Side-chain substitutions in a minibinder against a peptide-binding protein

The target is the periplasmic peptide-binding protein of a peptide ABC transporter from Gammaproteobacteria.

Target sequence: MGIKGFARSIALLSLFSSFSALAGKADDTLVYASDSEPENISPYHNDLREGVILGRLIWDNLVYRNPDNGHYEPMLATSWKQVDDTTIDFQLREGVKFHNGDPFTADDVVFTLNYVVSPDAKVVTVQNVDWIKSAEKLGDYSIRLHLKKPFPPALEYLSNAVPMFPKKYFEQVGIAGFSRKPIGTGPYKVTAIATGEGVKMDKNPDYFKDTPQGQPKIGHINFRVIADAETRLAELMTGGIDWT

Starting binder: MSRAEAERRAAARRLRVAPRLRRRLAREARRAEIGPDSPDYDPDEPQRERWEAFDEYRDMWEVLR

All structures and binding effects described here are computed rather than measured.

Q: What does Y57F, in the binder's second helix, do to the starting design?

A: Predicted affinity is about the same, so the start remains the running best. Either ring rests against target R56 and L57. Removing the hydroxyl loses a hydrogen bond to target Q213, which apparently contributes little.

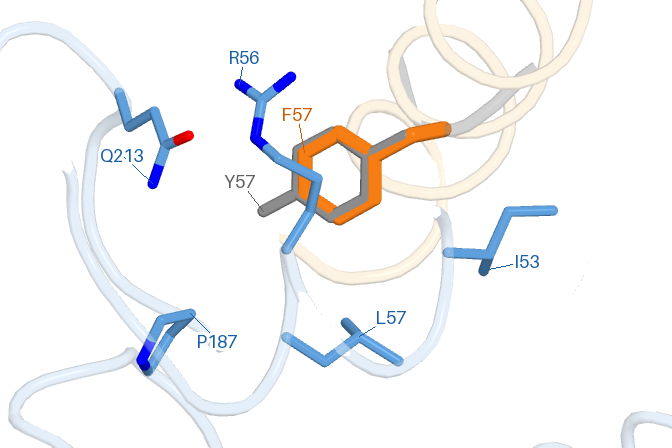
Y57F near target R56, L57 and Q213, with the old side chain gray, the new one orange and target residues blue. These views use one predicted model apiece and draw its polar contacts as dashes; the text goes by what most predictions agree on, which may be fewer bonds.

Q: How does R50Y, on the same helix, fare?

A: It is expected to enhance affinity and is carried forward. Tyrosine keeps arginine's contacts with target D47 and V52, gives up T125 and hydrogen-bonds to N128. Binder W51 now also meets target N128, so better engagement of that polar residue may explain the gain.

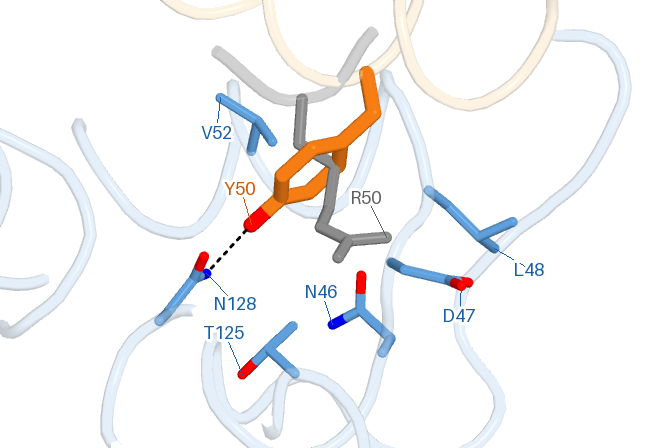
R50Y among target D47, V52, T125 and N128.

Q: What follows from L21F in the first helix?

A: This candidate is predicted to bind more tightly and becomes the running best. Leucine touches target L233 and T244, while phenylalanine also reaches A229 and R232. The larger ring probably buries more of that target helix.

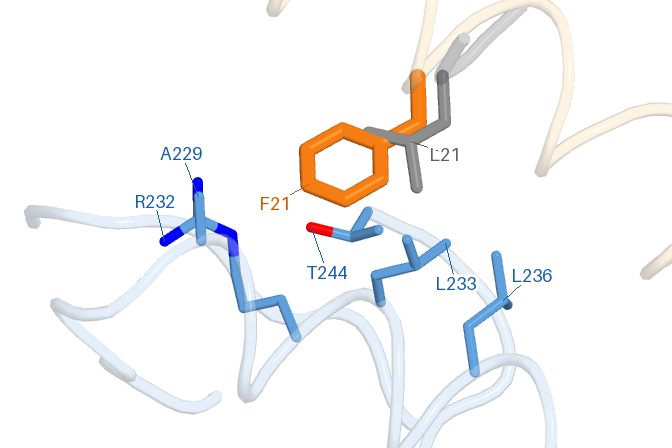
L21F beside target A229, R232, L233 and T244.

Q: What happens when R24E reverses a charge on the first helix?

A: Predicted affinity is lower. Binder R24 lies against target R49 despite their like charges, and hydrogen-bonds to the backbone of target T244. Glutamate looks complementary, but this shorter side chain makes no lasting contact with the target.

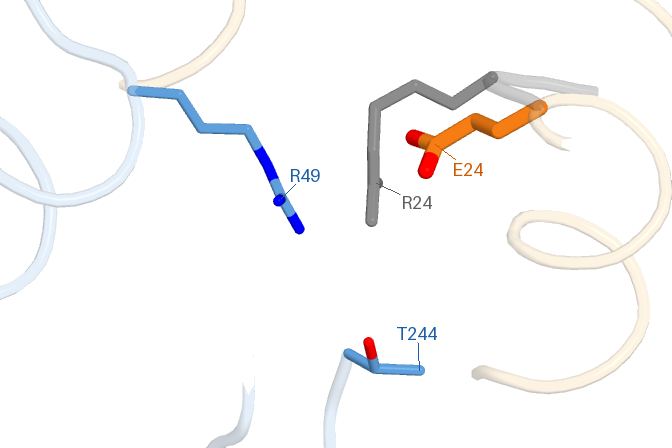
R24E with target R49 and T244.

Q: How does F21E compare with the running best?

A: It scores below it. Glutamate forms salt bridges with target R49 and R232 and still touches L233 and T244, but the ring's packing against A229 and R232 is gone. The ion pairs seem not to repay the lost nonpolar burial.

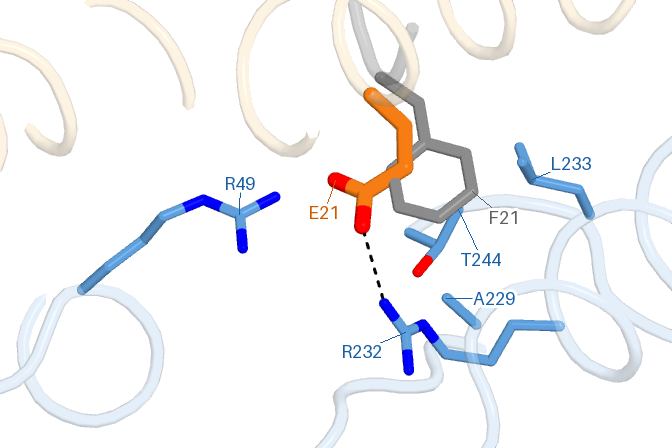
F21E near target R49, A229 and R232.

Q: What is the effect of R22L+M60L, one substitution in each helix?

A: Predicted affinity is essentially unchanged, and neither is kept. Binder position 22 touches target L233 either way. At position 60, leucine retains target L30 and W243 but loses methionine's reach to Y32 and I53. The contacts do not explain why the pair is tolerated.

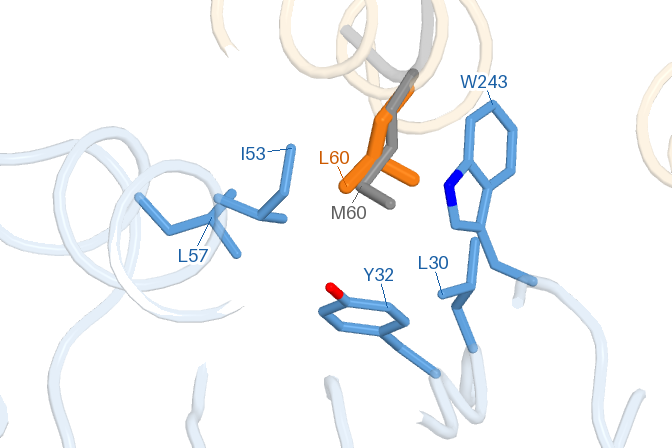
M60L among target L30, Y32, I53 and W243.

Q: And Y50R+L64F, both in the second helix?

A: The pair is expected to reduce affinity. Arginine forfeits the hydrogen bond to target N128. Binder L64 nestles among target L30, Y188, I218 and I221, with backbone hydrogen bonds to K217 and I218. Phenylalanine keeps only L30 of these and meets target D242 and W243 instead. The ring may not fit that pocket, but either substitution could be responsible.

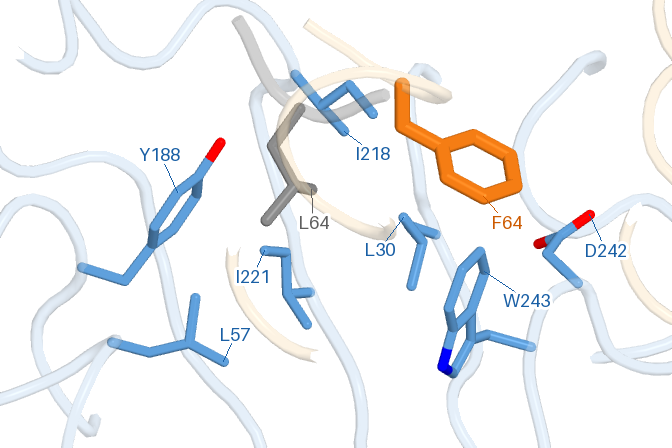
L64F with target L30, Y188, I218, I221 and W243.

Q: What does F54M do in the middle of the second helix?

A: The candidate is predicted to bind more weakly. Methionine touches the same target residues, V52, R56 and N160, although a few contacts elsewhere disappear. A flexible chain may cover this surface less well than a rigid ring.

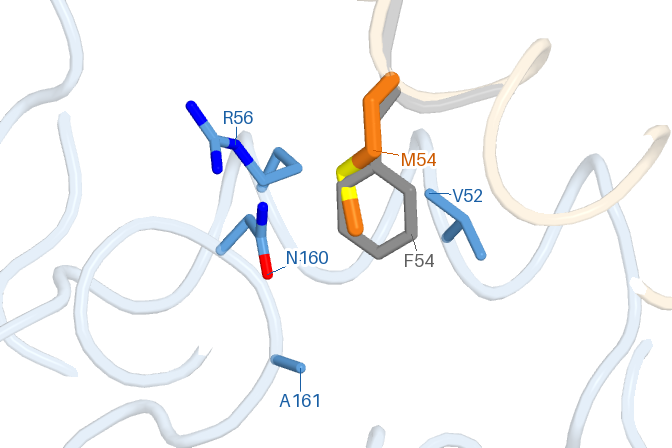
F54M against target V52, R56 and N160.

Q: What if R24L makes position 24 nonpolar?

A: It scores below the running best. Leucine removes the charge opposition but only grazes target R49 and cannot replace the hydrogen bond to T244. Arginine's contacts appear to outweigh any repulsion.

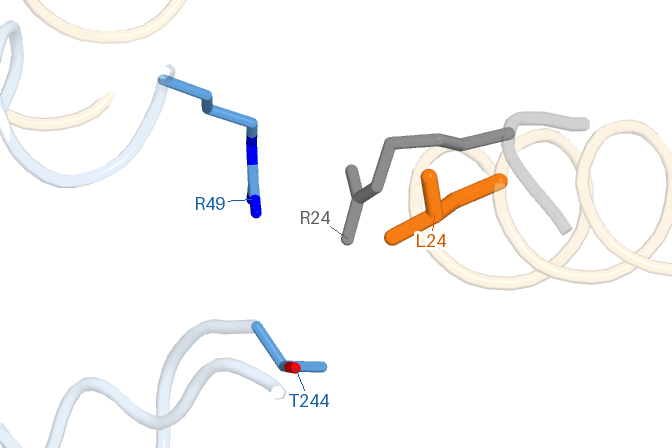
R24L beside target R49 and T244.

Q: How does R24K, which preserves the charge, perform?

A: Predicted affinity is lower. Lysine still places a positive charge near target R49, yet neither packs against it nor bonds to T244. All three replacements suggest that arginine's long reach and flat guanidinium group matter here.

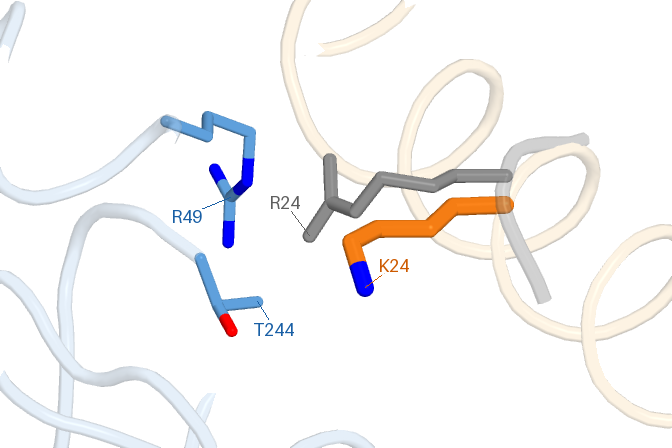
R24K near target R49 and T244.

Q: What comes of enlarging the ring with F54W?

A: This substitution is expected to reduce affinity. Tryptophan keeps target V52, R56 and N160 and adds A161, so the contacts do not account for the result. Its bulk may fit less comfortably.

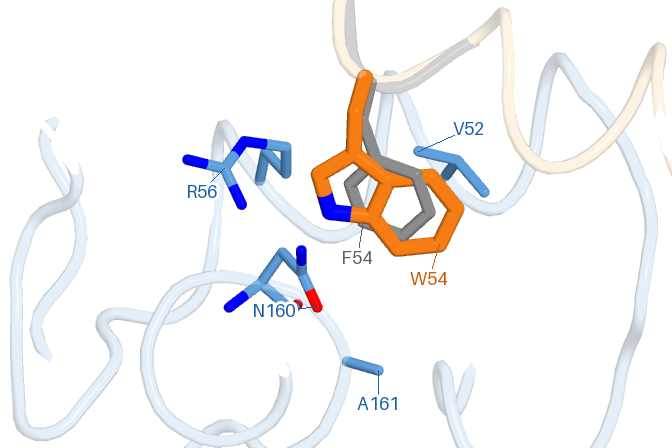
F54W among target V52, R56, N160 and A161.

Q: How does E56M in the second helix turn out?

A: It is predicted to bind more weakly. Binder E56 forms a salt bridge with target R49, lies against I53 and W243, and hydrogen-bonds to the latter. Methionine merely touches target R49 and I53, suggesting that the carboxylate's polar interactions are valuable.

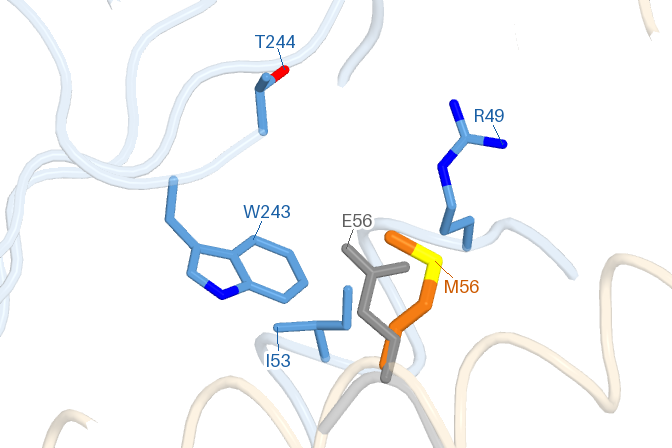
E56M with target R49, I53 and W243.

Q: What does R22L+F54P do?

A: The candidate scores below the running best. The binder shifts on the target: position 22 moves from target L233 to I10 and L13, proline loses target R56, and binder R13 loses its salt bridge to target D242. Proline often distorts helices and is a plausible cause, though it is never tested alone.

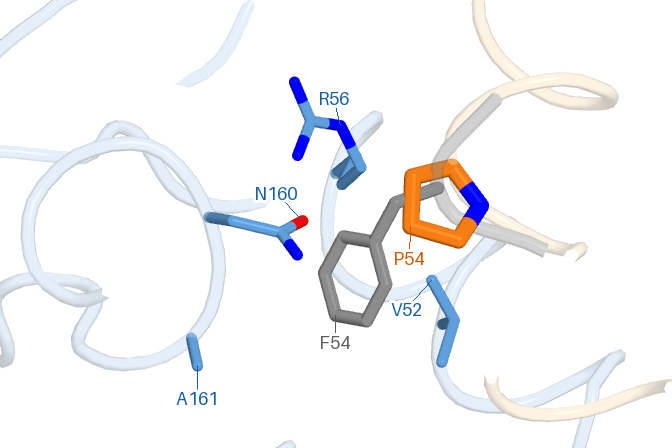
F54P near target V52, R56 and N160.

Q: What about V17I+D59E, which adds a carbon to one side chain in each helix?

A: Predicted affinity is higher, and both are carried forward. Isoleucine touches target L236 and W243 as valine does, and glutamate keeps aspartate's contact with W243. Binder R14 gains a hydrogen bond to the backbone of target L236. A snugger fit is possible, but neither substitution can be credited separately.

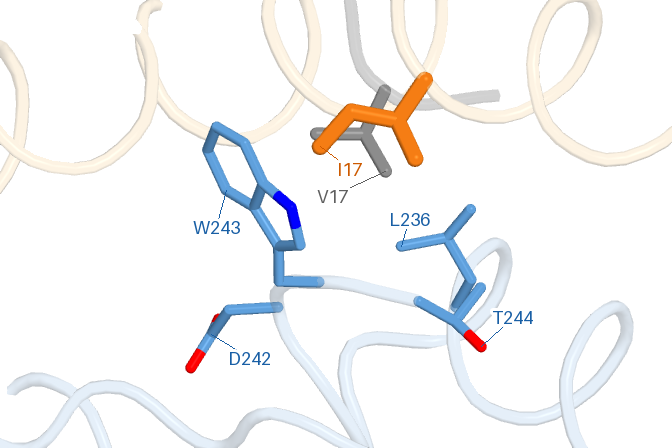
V17I beside target L236 and W243.

Q: How does adding a hydroxyl through F54Y affect the running best?

A: It is expected to reduce affinity, so phenylalanine stays. Tyrosine retains target V52, R56 and N160 but misses A161, which binder F54 now touches. The hydroxyl may nudge the ring out of position.

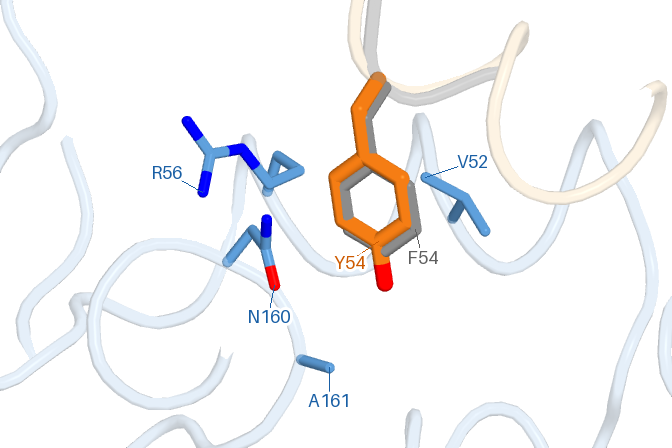
F54Y against target V52, R56, N160 and A161.

The best design overall carries V17I+L21F+R50Y+D59E. It scores far above the start, and its interface is predicted with confidence.

Final binder: MSRAEAERRAAARRLRIAPRFRRRLAREARRAEIGPDSPDYDPDEPQREYWEAFDEYREMWEVLR

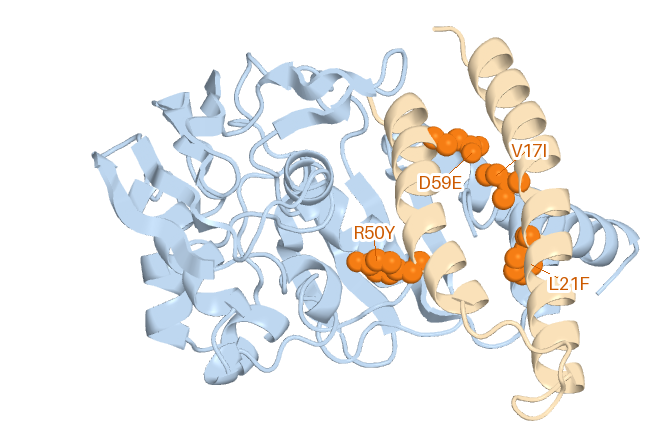
The final complex, with the target pale blue, the binder pale orange and substituted side chains as orange spheres.

On the binder's first helix, the predictions favor phenylalanine at 21, spread over target A229, R232 and L233, and arginine at 24, even beside target R49. On the second they favor tyrosine at 50 to reach target N128, phenylalanine at 54 against target V52 and R56, and glutamate at 56 to pair with target R49. Binder I17 and E59 are favored together around target W243. Binder W51, W61 and L64 supply further modelled packing, though none is varied alone, and position 57 accepts tyrosine or phenylalanine.

The predictions disfavor trading the ring at 21 for an acid, exchanging the acid at 56 for methionine, and every replacement tried at 24 and 54. They also disfavor arginine at 50 combined with phenylalanine at 64.